User: The target is a bacteriocin immunity protein from Lactobacillaceae: MFKTADKRKYLLDFLEKHPNLNHDEKKVISDTINSLNEPKVLPYREMTAMTNELQKLSLYGKLSDDGKILLKQLNRSNWFFGLYYNIRFFG

The starting nanobody, numbered sequentially along its chain, is: QVQLQESGGGLVQPGGSLRLSCAASGFTFSIVLMRWYRQAPGEEREFVAFILTRTGSTNYADSVKGRFTISRDNGKNTLYLQMNSLKPEDTAVYFCVADTYEYPASWGQGTQVTVSS

Backbone model:
Amino acid sequence: MFKTADKRKYLLDFLEKHPNLNHDEKKVISDTINSLNEPKVLPYREMTAMTNELQKLSLYGKLSDDGKILLKQLNRSNWFFGLYYNIRFFG
Amino acid sequence: QVQLQESGGGLVQPGGSLRLSCAASGFTFSIVLMRWYRQAPGEEREFVAFILTRTGSTNYADSVKGRFTISRDNGKNTLYLQMNSLKPEDTAVYFCVADTYEYPASWGQGTQVTVSS
């Protein structure tokens, strides 16, 4: 099971290292950080929801280069069933 | 670990301005991101703006863009929200929020802003 704190730290670090994210991307990430602060949250579910929102932005041509980096990293973290169940350390 | 105290709220007429302050104390070195949220009676908390502590990068909710400005004084660990062209819809309790790497977000107690004739 992925720890909420690891996912939250990953997103905070990404925001800090990528100040050129656009406002839609920053909002999606900030909303996810806020959701991860909830006491009974399922971190995997929240990270998947964020990935889906970024995929929507990509579909409409609204991802920045830094947003594409984030989406690529999220896709490699095995949100898809069957890749690698202990890749929770991607943060 | 981090304590936040908001101030600067009050009663103001539509079109007026207010400046909110949020003083941070405690382990302020651990703060990565500072945010303003607001909550009107009977409603869920609403994101207003954030600022990253290291780079100063900002983001705003669409409802406040062009009217509100978030800023901070690194040397004084104080977050500000300059609110111009205030509308009745901006009436809410405004909360300062600090995000850290290691712990859940720290929230202030809130300051009331009332925009009314």
């Amino acid at each position: 099971m992925f720890k909420t704190a690891d996912k939250r730290k990953y997103l905070l670090d990404f925001l800090e290292k990528h100040p050129n994210l656009n406002h839609d991307e920053k909002k999606v990430i900030s909303d996810t950080i806020n959701s991860l602060n909830e006491p009974k949250v399922l971190p995997y579910r929240e990270m998947t929801a964020m990935t889906n929102e970024l995929q929507k932005l990509s579909l409409y041509g609204k991802l920045s280069d830094d947003g594409k980096i984030l989406l690529k990293q999220l896709n490699r973290s095995n949100w898809f069933f069957g890749l690698y169940y202990n890749i929770r350390f991607f943060g | 670990q981090v304590q936040l105290q908001e101030s600067g709220g009050g009663l103001v007429q539509p079109g007026g301005s207010l400046r909110l302050s949020c003083a941070a104390s405690g382990f302020t070195f651990s703060i990565v991101l500072m945010r303003w949220y607001r909550q009107a009676p009977g409603e869920e908390r609403e994101f207003v703006a954030f600022i990253l502590t290291r780079t100063g990068s900002t983001n705003y909710a669409d409802s406040v863009k062009g009217r509100f400005t978030i800023s901070r004084d690194n040397g004084k660990n104080t977050l500000y929200l300059q609110m111009n062209s205030l509308k009745p819809e901006d009436t809410a309790v405004y909360f300062c929020v600090a995000d850290t790497y290691e712990y859940p977000a720290s929230w202030g107690q809130g300051t009331q802003v009332t925009v009314s004739s």

Advisor: All structures and binding changes here are computed predictions, not laboratory measurements.

User: The first trial changes nanobody tyrosine 101 to arginine and tyrosine 103 to proline. Both CDR3 backbones hydrogen-bond to target Arg8, and Tyr101 also contacts target Lys9, Leu12, Asp13 and Glu16. Is the predicted binder better, worse or equivalent?

Advisor: Worse, with no reliable placement on the target. Lost aromatic packing or a proline-constrained backbone could be responsible.

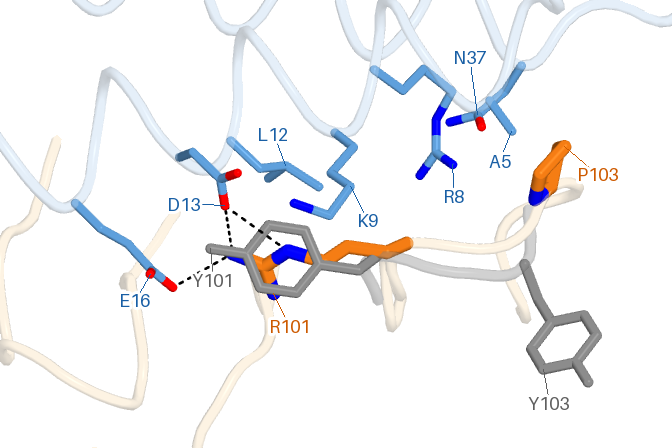
Tyrosine 101 to arginine and tyrosine 103 to proline, old side chains gray and new orange, near target Arg8, Leu12 and Glu16 in blue. Here and below, any dashes link polar atoms that lie close in one sampled model; a bond that most other predictions lack is treated as absent in the text.

User: Arg54 in CDR2 forms a salt bridge with target Glu16, while Asp99 in CDR3 grazes target Leu12, Ile33 and Asn37. Is arginine 54 to lysine plus aspartate 99 to tyrosine expected to enhance or reduce affinity?

Advisor: It is expected to reduce it, and the pose is uncertain. Tyrosine may be too bulky, but this trial isolates neither mutation.

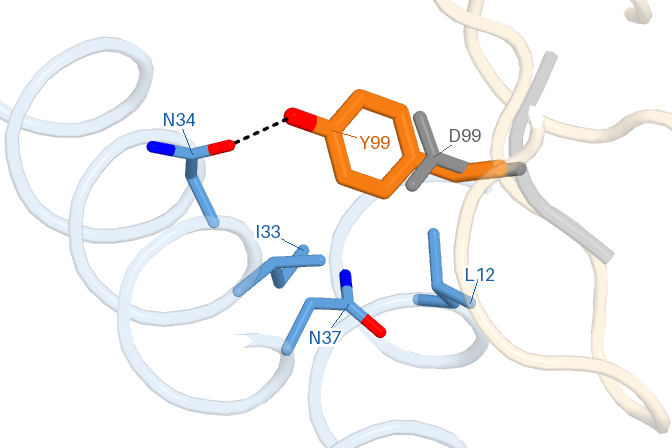
Aspartate 99 to tyrosine, near target Leu12, Ile33 and Asn37.

User: Pro104 in CDR3 lightly touches target Arg8 and Asn37. True or false: proline 104 to methionine would outperform the start.

Advisor: False, it is predicted to bind far worse, without a clear pose. Proline's rigidity may support the loop's shape.

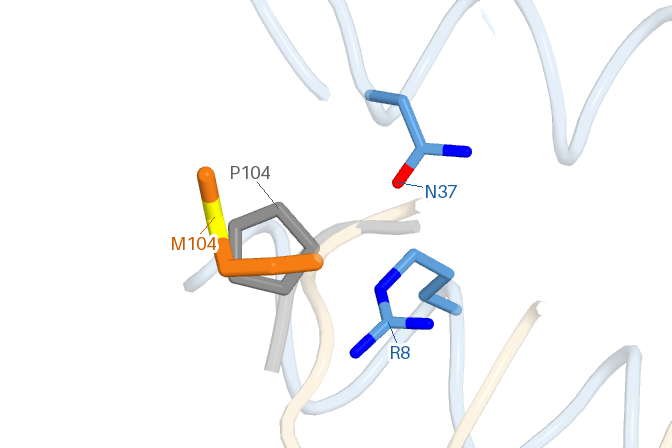
Proline 104 to methionine, overlaid on the earlier pose beside target Arg8 and Asn37.

User: Evaluate arginine 35 to lysine in CDR1, where arginine just brushes target Ser30, Asn34 and Asn37.

Advisor: A far worse predicted binder, with no dependable docking. Lysine keeps the charge, so arginine's reach or hydrogen-bonding geometry may matter.

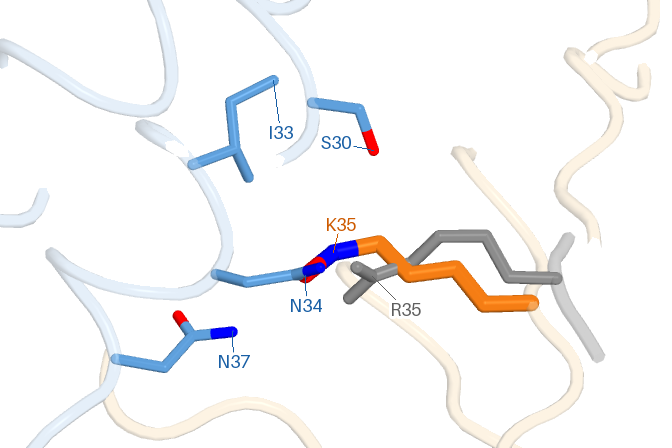
Arginine 35 to lysine, near target Ser30, Asn34 and Asn37.

User: Leu52 in CDR2 rests against target Leu15 and Glu16, and the backbone of CDR3's Thr100 hydrogen-bonds to target Arg8. Should leucine 52 to valine plus threonine 100 to arginine raise or lower affinity?

Advisor: It is expected to raise it greatly, making this the current lead. Val52 contacts only target Glu16, and Arg100 keeps the backbone bond. Nanobody Leu33, Arg35 and Asp99 gain contacts with target Leu15, Asn34 and Leu12, respectively. The surfaces may settle together better, though neither mutation can take sole credit.

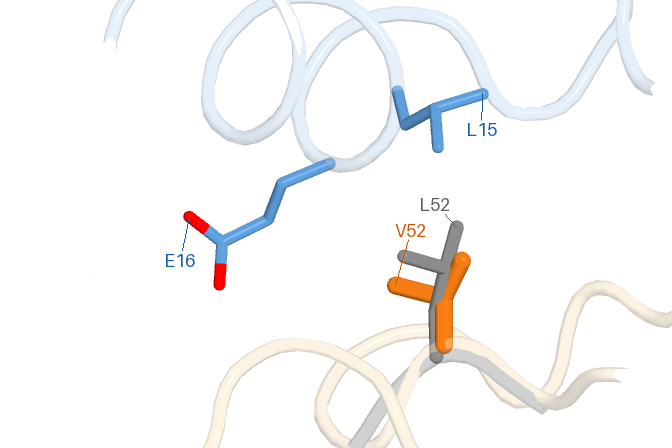
Leucine 52 to valine, beside target Leu15 and Glu16.

User: Nanobody Asp99 now lies against target Leu12. True or false: aspartate 99 to isoleucine would beat the current lead.

Advisor: False, predicted binding is far weaker and the pose unresolved. Despite the neighboring leucine, this site may need a short, polar side chain.

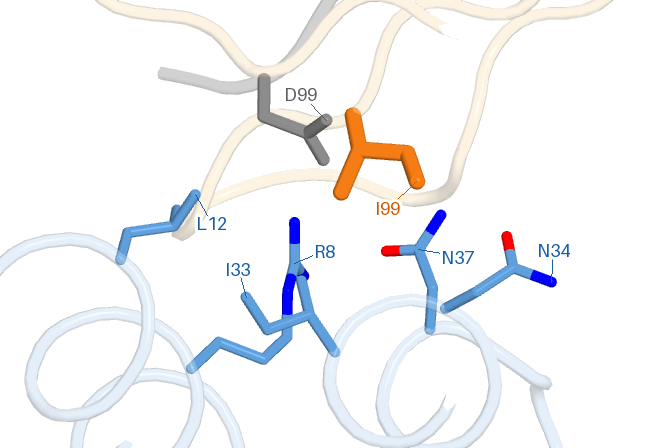
Aspartate 99 to isoleucine, near target Arg8, Leu12 and Asn37.

User: Evaluate arginine 54 to lysine alone. The arginine meets target Glu16 through packing, a salt bridge and a hydrogen bond to its backbone.

Advisor: A better predicted binder, and now the current lead. Lys54 retains only the packing in this model, so the contacts don't explain the gain. The result suggests that tyrosine 99 caused the earlier pair's setback, although the background differs.

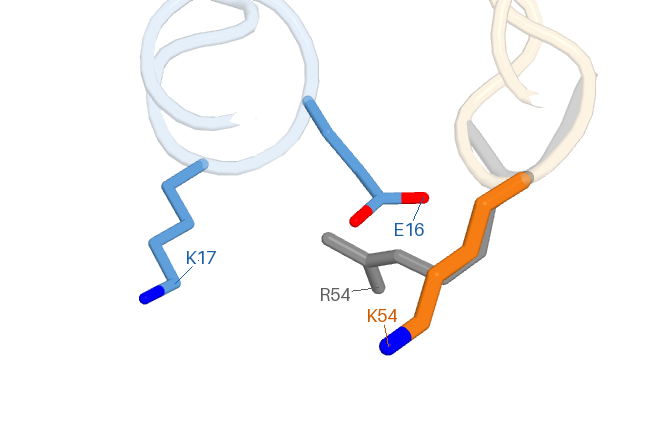
Arginine 54 to lysine, beside target Glu16 and Lys17.

User: In this lead, Asp99 touches target Leu12 and hydrogen-bonds to target Asn37. Is aspartate 99 to isoleucine expected to enhance or reduce affinity here?

Advisor: It is expected to reduce it sharply, again without a trustworthy pose. Isoleucine's side chain cannot hydrogen-bond, which may contribute.

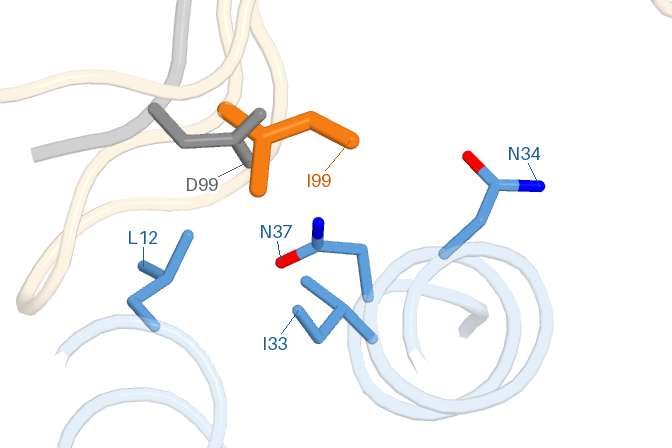
Aspartate 99 to isoleucine, near target Leu12, Ile33 and Asn37.

User: Asn59 in CDR2 sits against target His23 and Lys26, hydrogen-bonding to the histidine's backbone and side chain. True or false: asparagine 59 to glutamine would outperform the current lead.

Advisor: False, it is predicted to fall far behind. Those contacts persist, and nanobody Tyr101 gains a hydrogen bond to target Asp13, but nanobody Arg35 loses its bond to target Asn34. The extra length may shift the interface.

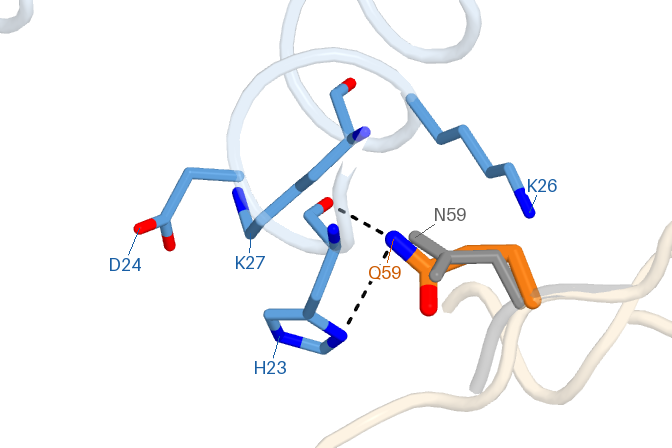
Asparagine 59 to glutamine, beside target His23 and Lys26.

User: Evaluate lysine 54 to arginine with threonine 55 to serine in CDR2. The lysine leans on target Glu16, and the threonine skims target Glu16 and Pro19.

Advisor: A far worse predicted binder. Arg54 adds a salt bridge to target Glu16, and Ser55 stays peripheral. Nanobody Val52 gains contact with target Leu15, while nanobody Val32 loses target Glu16. This fits a preference for lysine, though serine may also cost something.

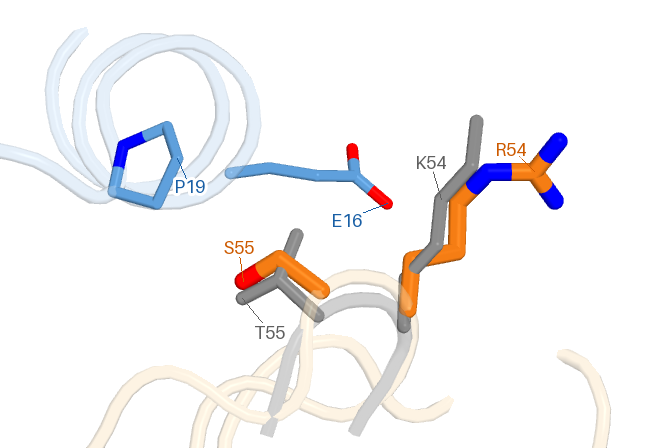
Lysine 54 to arginine and threonine 55 to serine, near target Glu16 and Pro19.

User: Nanobody Asn59 still holds target His23 and Lys26. Should asparagine 59 to serine strengthen or weaken binding?

Advisor: It is expected to weaken it greatly. Serine still reaches both residues, but loses the packing on His23 and the bond to its backbone. Nanobody Asp99 loses its bond to target Asn37, while nanobody Arg35 gains one to target Ser30. With longer and shorter replacements both disfavored, asparagine's length seems important.

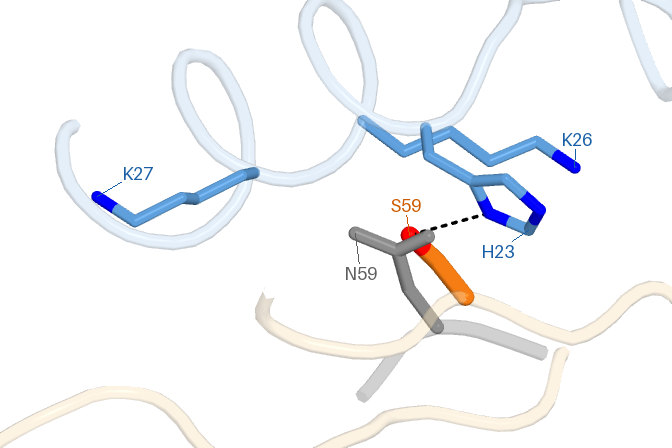
Asparagine 59 to serine, beside target His23, Lys26 and Lys27.

User: Nanobody Val52 contacts target Glu16. True or false: valine 52 to tryptophan would beat the current lead.

Advisor: False, modelled binding is far worse, with no convincing placement. The large ring probably crowds the target helix.

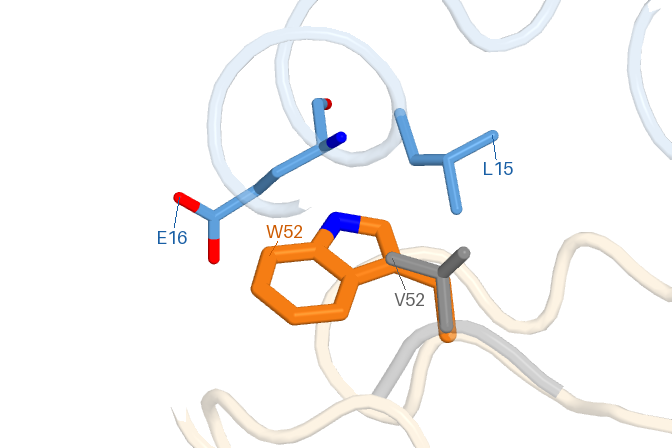
Valine 52 to tryptophan, overlaid on the earlier pose beside target Leu15 and Glu16.

User: Evaluate arginine 35 to threonine with serine 57 to valine. The arginine hydrogen-bonds to target Asn34, while the CDR2 serine touches target Pro19 and hydrogen-bonds to target Lys26.

Advisor: A far worse predicted binder, with an uncertain pose. Losing either hydrogen bond could explain it.

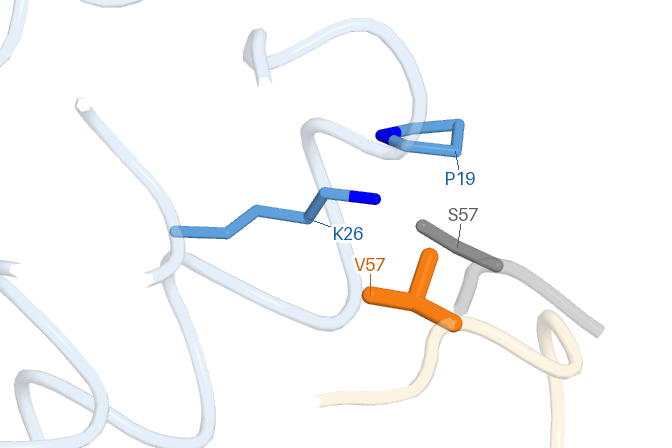
Serine 57 to valine, near target Pro19 and Lys26.

User: Val32 in CDR1 nestles against target Leu12 and Glu16. Is valine 32 to lysine expected to enhance or reduce affinity?

Advisor: It is expected to enhance it, and this becomes the current lead. Lys32 keeps only the Leu12 contact. Nanobody Arg35 and Thr55 gain packing against target Asn34 and Glu16, respectively, and nanobody Tyr101 switches its hydrogen bond from target Glu16 to Asp13. Nanobody Asp99 and Glu102 lose polar links to target Asn37 and Lys9. Positive charge may suit the nearby acidic residues, although Lys32 forms no salt bridge here.

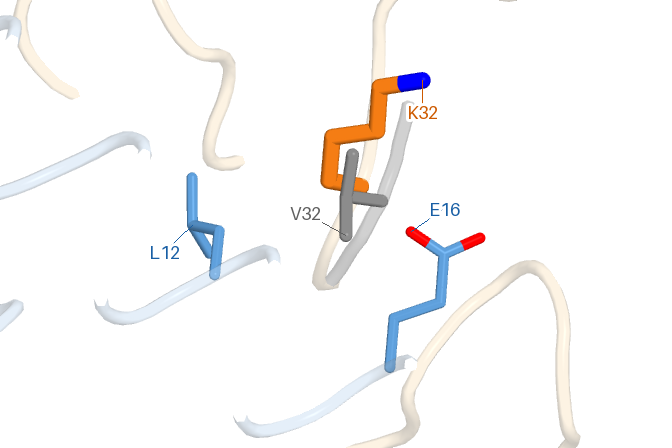
Valine 32 to lysine, beside target Leu12 and Glu16.

User: Nanobody Asp99 touches target Leu12, and nanobody Tyr101 contacts target Arg8, Lys9, Leu12 and Asp13. True or false: aspartate 99 to glutamate with tyrosine 101 to leucine would outperform the current lead.

Advisor: False, it is predicted to do far worse. Glu99 gains a salt bridge to target Arg8 and contacts with Ile33 and Asn37, but leaves Leu12. Leu101 loses target Asp13, and nanobody Lys32 trades target Leu12 for a salt bridge to Glu16. Lost packing may outweigh the new charge pairs, though neither mutation is isolated.

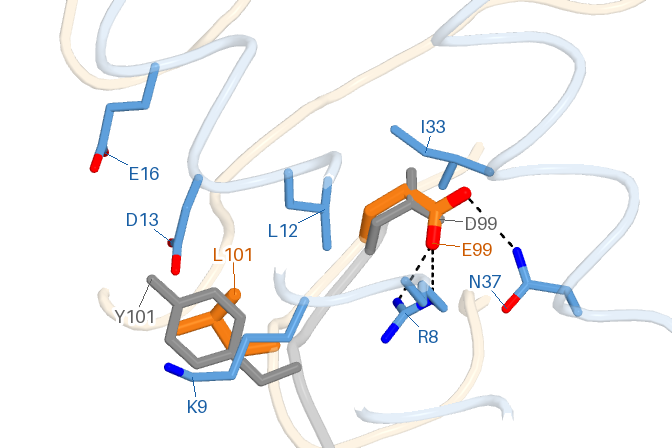
Aspartate 99 to glutamate and tyrosine 101 to leucine, near target Arg8, Leu12, Asp13 and Asn37.

User: Evaluate leucine 33 to tyrosine in CDR1, where leucine presses against target Leu12 and Leu15.

Advisor: A far worse predicted binder, lacking a reliable pose. Tyrosine is probably too large or polar for this hydrophobic patch.

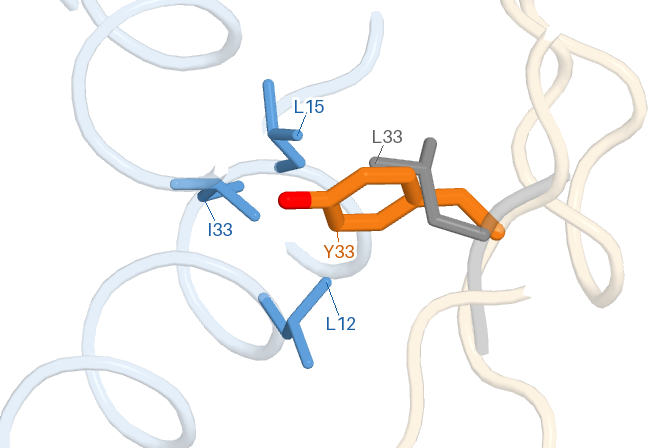
Leucine 33 to tyrosine, overlaid on the earlier pose beside target Leu12, Leu15 and Ile33.

User: Which design ranks highest overall?

Advisor: The one carrying valine 32 to lysine, leucine 52 to valine, arginine 54 to lysine and threonine 100 to arginine. It has a confidently modelled interface and is predicted to bind far better than the start: QVQLQESGGGLVQPGGSLRLSCAASGFTFSIKLMRWYRQAPGEEREFVAFIVTKTGSTNYADSVKGRFTISRDNGKNTLYLQMNSLKPEDTAVYFCVADRYEYPASWGQGTQVTVSS

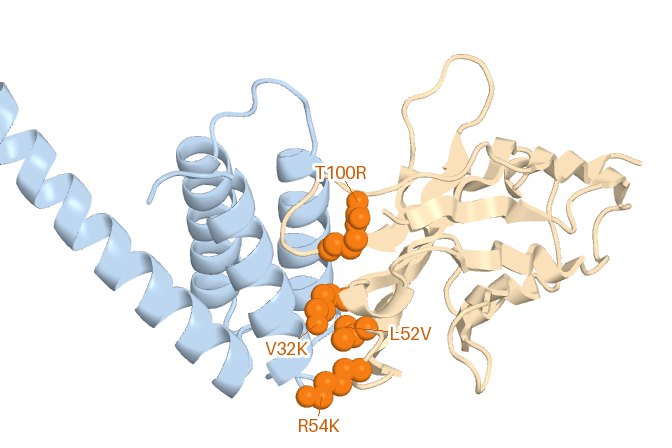
The final complex, target pale blue and nanobody pale orange, with side chains that differ from the start as orange spheres.

User: What does this target want from a binder?

Advisor: The predictions favor close packing around target Leu12 and Leu15, supplied by the nanobody's aliphatic Leu33 and aromatic Tyr101. Near target Glu16, they favor lysines at nanobody positions 32 and 54, the latter forming a salt bridge in the final model. Compact Val52 is favored too, though its gain is seen only together with Arg100.

Polar side chains appear to need a precise fit: nanobody Asn59 at target His23, nanobody Arg35 at target Asn34, a short aspartate at position 99, and possibly nanobody Ser57 at target Lys26. The CDR3 backbone holds target Arg8, perhaps helped by the loop's Pro104.

The predictions argue against large aromatics at nanobody positions 33 and 52, isoleucine at 99, methionine at 104, and even conservative swaps at 35 and 59.